The target is a post-transcriptional regulator from Erysipelotrichaceae, or possibly one domain of it. The site is mostly helical: one long helix and the loop after it, with a few residues from neighboring helices. The binder is an antibody Fv.

Target sequence: MNQENIVNDKDVRLALTLKTSQLKREQIKNLTYQQVVKTMKEFVWKQKTVRHVHDAINDIMSLQAATVVAYLSYCAIEKGSSMGLDKIEGVMRGDLDE

Starting Fv: VH: QVQLLQGGAGLLKPSETLSLTCAVYGGSVSDYYWSWIRQPPGKGLEWIGEITPRGRTNYNPSLESRISISVDTSKNQVFLRVRFVTAADTAVYFCSGEKILARTLEIMVIWGQGTMVTVSS VL: DIVMTQSPLSLPVTPGEPASISCRSSQSLIEGDAPDQLVWYLQKPGQAPHLLIYLVSFRASGVPGRFSGSGSGTDFTLKISRVEVEDVGVYYCMQALQSPNTFGQGTKLEIK

Predicted complex (target, then binder):
């Protein structure tokens, strides 16, 4: 199962939703579902072939806030966009007071 | 199975501080998102606020200046304080715990039995 | 605050018949492609509320299959395919998209 098909799986979508909610409530105030999806597809699974739904769910449910922040920072640097920098700044400002 | 037992003073005078507890049995207070919800007699539910496993609080802006929610991990308890109470604070107060069950992708939600709080005139 | 409006507020039903409860939000609950953060609770007489449905359509553990949720954006529905006597109580929808979380007024389901 390729990475594009696996995020359409009903259980994978549920895991992505629950993890997004968890990270948003605890650490990353402005985190979106799409940012979590992209972190998995373009960062966590970039060098890793995910063949089974169960393995994808395990990866998602173990996702850490630091990994998401690292991905968003990588995206901002890679694109050199002031818009990307603004998004990262807003996300980090909203979640790290703990 | 996890059980919640609520405690605290139920009869207050105006301007006093409401202090409520929610004791957690059969589980760890650190595993849950804790919310307080109140229900005035004969009326609907009002969300007061929450505290996350990491200790981040989110309060209803209408009450934010007067409330605090906290957790004591050594006592395995959740607390609500409401300062400067008035008759408008008369309600049944519930604590509620939410835990994500990662193995099954389920949300488990538990509620305390409720504590009736009356603010006399 | 997002206002949640339920209808009907009173719902007398005959056991064995279907029931449907509507919940409407004052603002769209859509956030990208994620399921909407719309929750249903049941408060049986003399009890605290308990979770029925989360994320619009996911049944909580132990909730019978006769309960189903649907909807998107501003319009949500809880359906009971065949009402049983144990289903009596007050049903609340709640949005968890924005702080403060807000509840509908409740729908009292009772047996005719």

All structures and outcomes here are computed, so they describe predicted binding and nothing measured. Heavy- and light-chain residues carry the prefixes H: and L:, target residues carry none, and numbering is sequential along each chain. Each candidate is built from, and compared with, the best design so far, called the incumbent.

In the starting model, H:L105 of CDR-H3 sits in a largely hydrophobic patch around L14 and I57. H:E50 and H:E98 form salt bridges with R25, while CDR-L1 runs past R13, T17, K24 and Y33.

The first candidate is L:E31→D/L:L97→F. In CDR-L1, L:E31 forms a salt bridge with K24; in CDR-L3, L:L97 has no steady target contact. Predicted binding is greatly improved, and the pair enters the incumbent. The shorter L:D31 gives up the salt bridge to lie against T32 and Y33, hydrogen bonding to the Y33 backbone. The backbone of L:F97 hydrogen bonds to K24, and L:A34 gains contact with T17. The light chain appears better seated, though neither replacement can be credited alone.

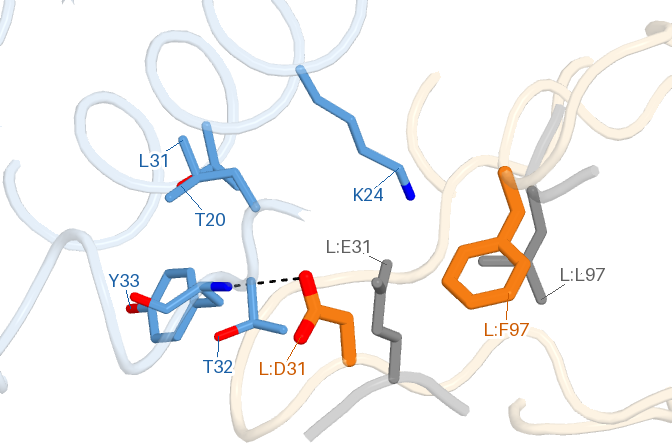
L:E31→D/L:L97→F near K24, T32 and Y33, with old side chains in gray, new ones in orange and target residues in blue. These views use one predicted model apiece and draw its polar contacts as dashes; the discussion ignores those that don't recur across predictions.

Next comes H:L105→I/L:D33→N. H:L105 touches D11, L14, A15, L18, I57 and M61, and L:D33 in CDR-L1 makes a backbone hydrogen bond to R13. The calculation disfavors the pair. L:N33 keeps that bond, but H:I105 loses L18 and M61, while H:R56 picks up a salt bridge to the target's E98. Isoleucine branches closer to the backbone and may fill the patch less well, although the lost charge at L:33 could also matter.

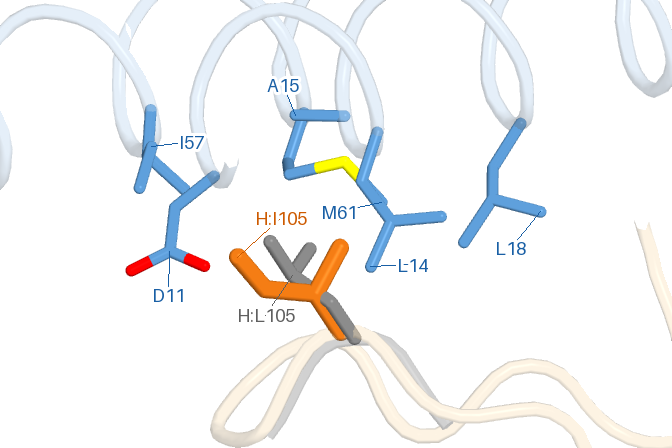
H:L105→I with D11, L14, A15, L18, I57 and M61.

H:Y33→F removes the hydroxyl from a CDR-H1 ring that rests against R25 and E26 and hydrogen bonds to E26. This is computed to be favorable and is carried forward. H:F33 keeps both packing contacts and adds Q22. The hydrogen bond is evidently dispensable, perhaps because the plain ring settles better against the aliphatic parts of these polar side chains.

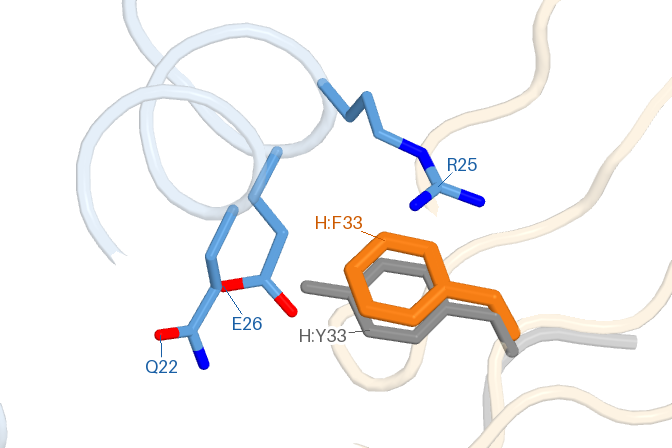
H:Y33→F with Q22, R25 and E26.

H:L105→Q puts an amide in place of the leucine that spans the patch from D11 and L14 to I57 and M61. The candidate is predicted to bind more weakly and is set aside. Of the original partners, H:Q105 retains only L14 and I57. A polar group is probably poorly compensated on this greasy surface, and like isoleucine it covers less of it than leucine does.

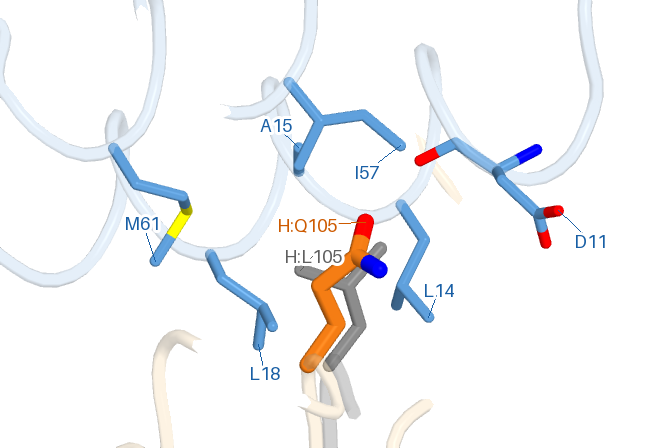
H:L105→Q with L14, A15, L18, I57 and M61.

L:G32→Y adds a ring at a CDR-L1 position with no steady target contact. The predicted effect is negative, so the glycine stays. L:Y32 reaches Y33 and Q34, but L:A34 loses its contact with T17. The new side chain seems to win its contacts at the cost of displacing the rest of the loop.

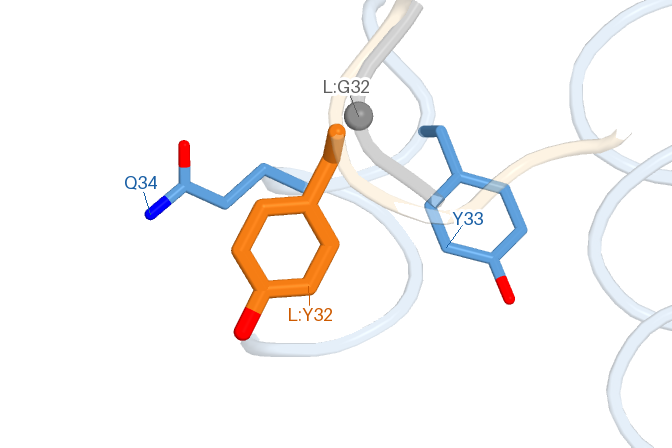
L:G32→Y with the target's Y33 and Q34.

In CDR-L2, L:L55→M replaces a leucine that leans on T17. Predicted binding is reduced. Yet L:M55 touches L14 and L18 as well as T17, and L:F58 gains K10, so the contacts do not explain the result. Methionine may pay a price for ordering its more flexible side chain.

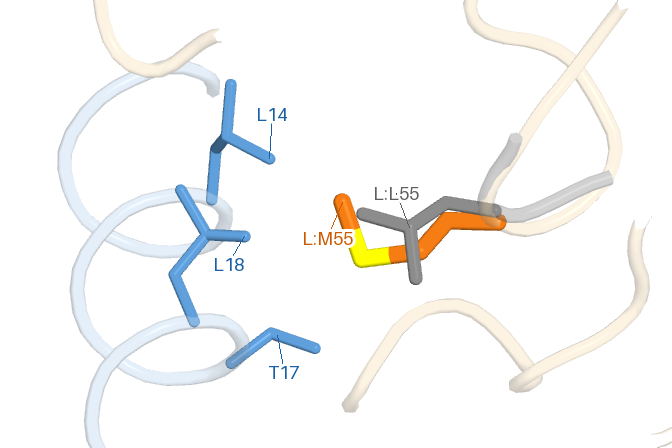
L:L55→M with L14, T17 and L18.

L:A34→G/L:Q37→E alters two CDR-L1 residues: the alanine sits against T17 and Y33, and the glutamine only grazes T17 and S21. The combination is computed to be unfavorable and is dropped. L:E37 forms a salt bridge with K24, but L:G34 merely brushes R13, T17 and Y33. Losing the methyl group may cost more than the charge pair returns, though the two effects are not separated.

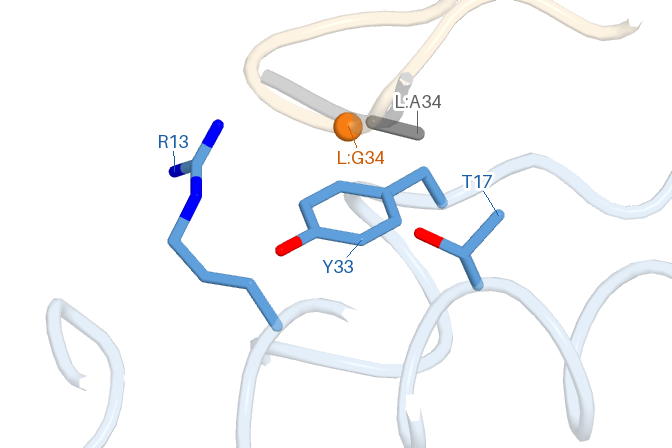
L:A34→G with R13, T17 and Y33.

H:I107→L/L:L55→I exchanges isomers at two positions, with H:I107 of CDR-H3 resting on L18 and L:L55 on T17. This candidate is disfavored by the calculation. H:L107 has no steady target contact, and L:I55 moves from T17 to L14 and L18. Elsewhere, H:F33 loses E26 and L:A34 loses T17, while H:N58 gains a hydrogen bond to the R25 backbone and L:F58 reaches K10. Such widespread changes suggest that altered branching shifts the whole fit, with neither replacement identifiable as the cause.

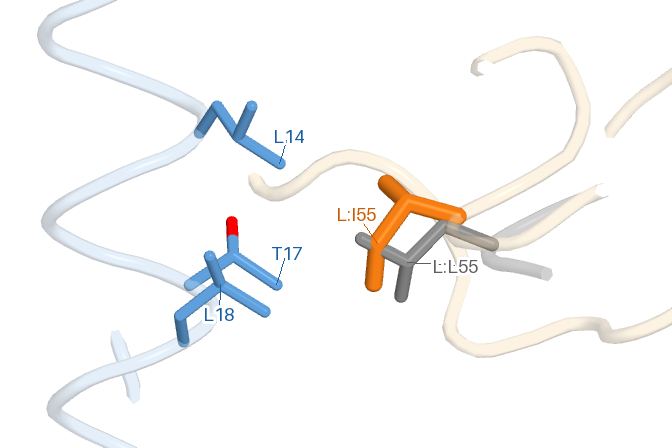
L:L55→I with L14, T17 and L18.

H:P53→Y replaces a CDR-H2 proline that touches E26. Predicted binding is reduced, and the incumbent stands. H:Y53 keeps E26 and adds Q22, so no lost contact accounts for the outcome. The proline may be valuable for restraining the loop that presents H:T52 and H:R54 to E26.

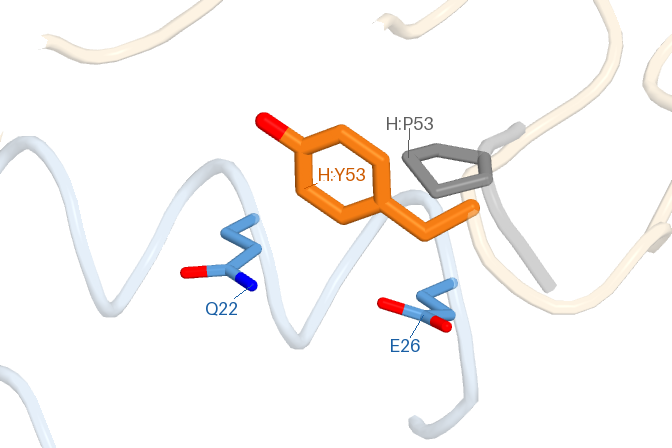
H:P53→Y with Q22 and E26.

H:F33→S trades the ring lying across Q22, R25 and E26 for a small polar side chain. The predicted effect is strongly negative. H:S33 makes only glancing contact with R25. With both tyrosine and phenylalanine faring better, the position most likely needs a broad surface to cover this end of the helix.

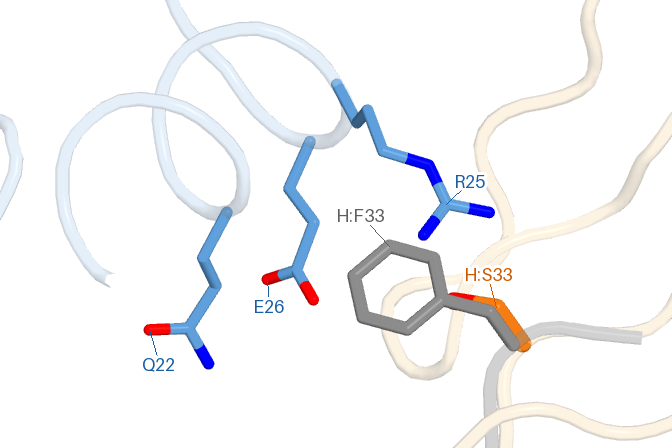
H:F33→S with Q22, R25 and E26.

L:G32→M places a flexible hydrophobic chain at the CDR-L1 glycine, which itself makes no lasting contact. The candidate is predicted to bind much more weakly. L:M32 touches Q34, while L:D31 loses T32 and L:A34 loses T17. As with tyrosine, the disturbance appears in the neighboring residues, here on both sides.

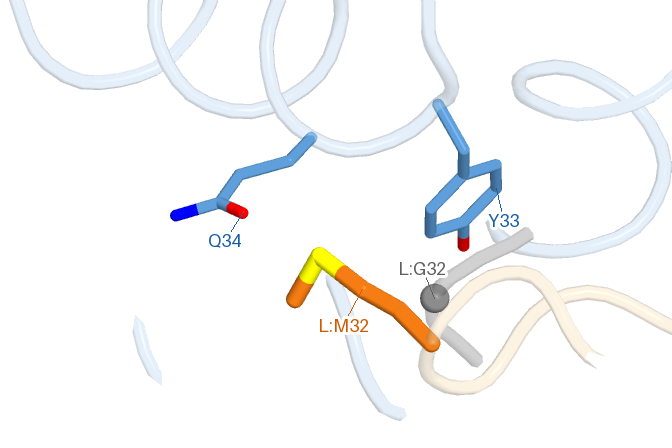
L:G32→M with the target's Y33 and Q34.

L:G32→R puts a long, positively charged side chain at the same noncontacting position. The calculation strongly disfavors it. L:R32 touches Q34 and L:D33 gains a hydrogen bond to it, but the L:D31 contact with T32 and the L:A34 contact with T17 are again lost. Aromatic, aliphatic and charged replacements all pull L:A34 off T17, which suggests that the loop depends on glycine's small size or backbone freedom.

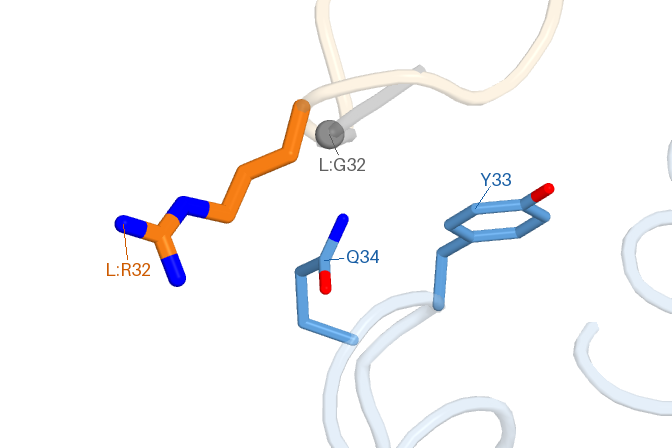
L:G32→R with the target's Y33 and Q34.

L:A34→W substitutes an indole for the methyl group that meets T17 and Y33. This is computed to be unfavorable, and the alanine is retained. L:W34 spreads over T17, T20, S21, K24 and Y33, and L:D33 gains contacts with Y33 and Q34. However, L:D31 loses both its packing against T32 and Y33 and its hydrogen bond to the Y33 backbone. The bulky ring probably pries away an anchor worth more than the added surface.

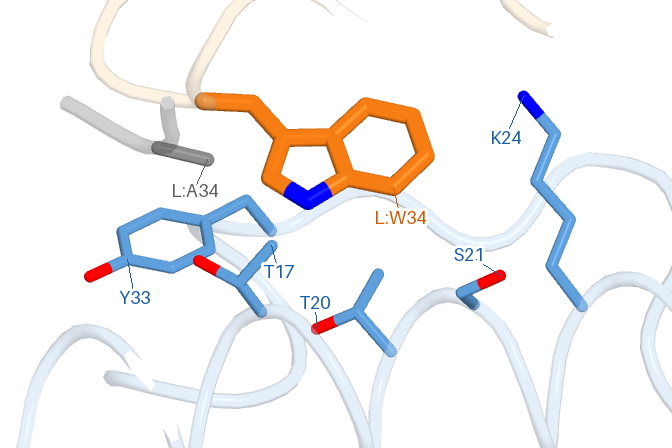
L:A34→W with T17, T20, S21, K24 and Y33.

In H:F33→L/H:R56→K, the outgoing phenylalanine covers Q22, R25 and E26, and the CDR-H2 arginine touches E26 and forms a salt bridge with D95. The predicted effect is negative, leaving the incumbent as it is. H:L33 contacts only R25. H:K56 keeps E26 and hydrogen bonds to the R25 backbone, but lacks the salt bridge. Reduced coverage at H:33 would agree with the serine result, though the lysine may contribute too.

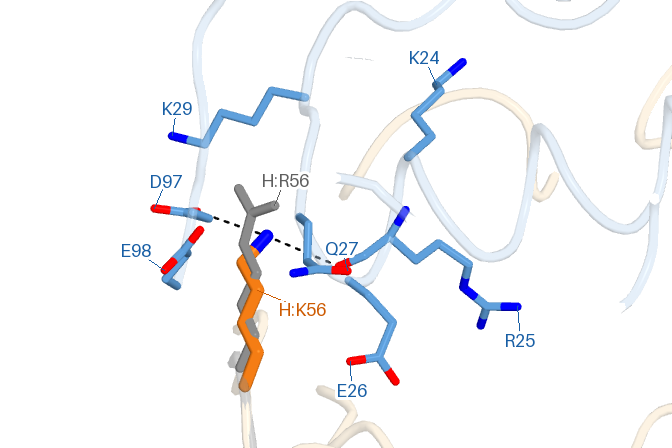
H:R56→K with K24, R25, E26 and Q27.

L:P35→F replaces a CDR-L1 proline whose contact is with T17. The candidate is predicted to bind more tightly and becomes the incumbent. L:F35 lies along K10, R13, L14 and T17, and its backbone hydrogen bonds to T17. L:D33 also gains Y33, and L:F58 gains K10. The ring likely benefits from covering successive helical turns without dislodging its neighbors, and removing proline frees a backbone NH for hydrogen bonding.

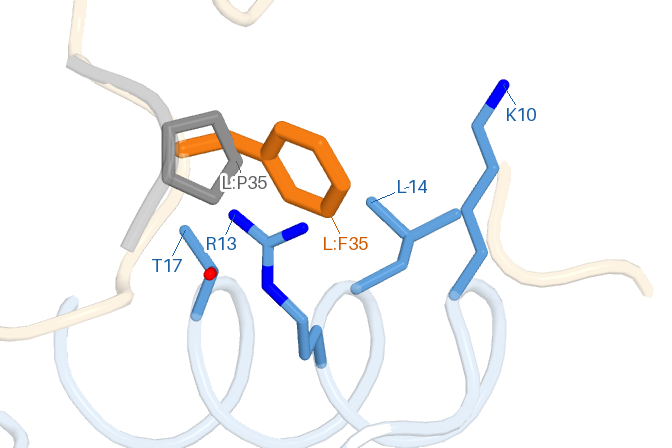
L:P35→F with K10, R13, L14 and T17.

H:R56→T shortens an arginine that, in this incumbent, touches E26 and hydrogen bonds to the backbone of K24 and R25. Predicted binding is essentially unchanged, so the arginine is kept. H:T56 still touches E26 and bonds to its backbone, and H:N58 gains a bond to the R25 backbone, while H:I100 loses Q22. One set of polar contacts appears to stand in for another.

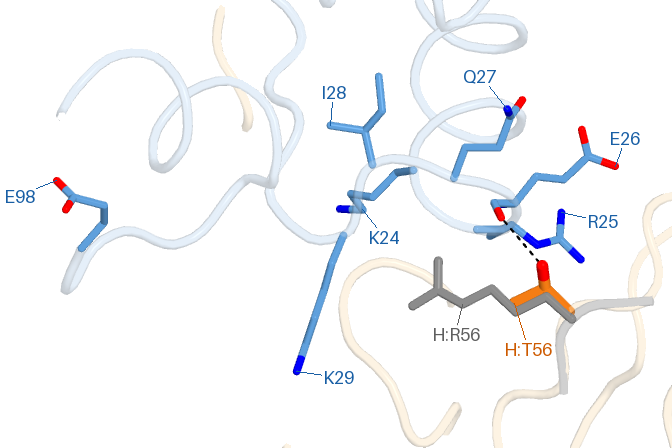
H:R56→T with K24, R25, E26 and Q27.

The best design overall carries H:Y33→F/L:E31→D/L:P35→F/L:L97→F. It is predicted to bind far more tightly than the starting Fv, and its interface is modelled with confidence.

Final Fv: VH: QVQLLQGGAGLLKPSETLSLTCAVYGGSVSDYFWSWIRQPPGKGLEWIGEITPRGRTNYNPSLESRISISVDTSKNQVFLRVRFVTAADTAVYFCSGEKILARTLEIMVIWGQGTMVTVSS VL: DIVMTQSPLSLPVTPGEPASISCRSSQSLIDGDAFDQLVWYLQKPGQAPHLLIYLVSFRASGVPGRFSGSGSGTDFTLKISRVEVEDVGVYYCMQAFQSPNTFGQGTKLEIK

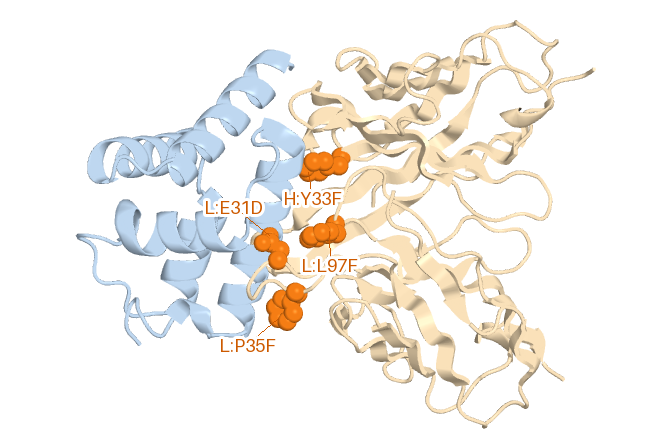
The whole final complex, with the target in pale blue, the binder in pale orange and side chains that differ from the start as orange spheres.

The predictions favor hydrophobic coverage along the target's long helix. That means leucine at H:105 for the patch formed by L14, A15, L18, I57 and M61, phenylalanine at H:33 over Q22, R25 and E26, and phenylalanine at L:35 along K10 to T17. H:I107 and L:L55 are best left on L18 and T17. H:E50 and H:E98 pair with R25 in both the starting and final models, though neither is tested by replacement.

In the light chain, the calculation favors L:D31 against T32 and Y33 together with L:F97 at K24, along with glycine at L:32 and alanine at L:34. H:56 accepts threonine as well as arginine. The changes to avoid are side chains at L:32, bulk at L:34, a small residue at H:33, a polar one at H:105 and tyrosine in place of H:P53. On this target, extra contacts do not by themselves improve predicted binding, especially when they displace the existing hold of CDR-L1.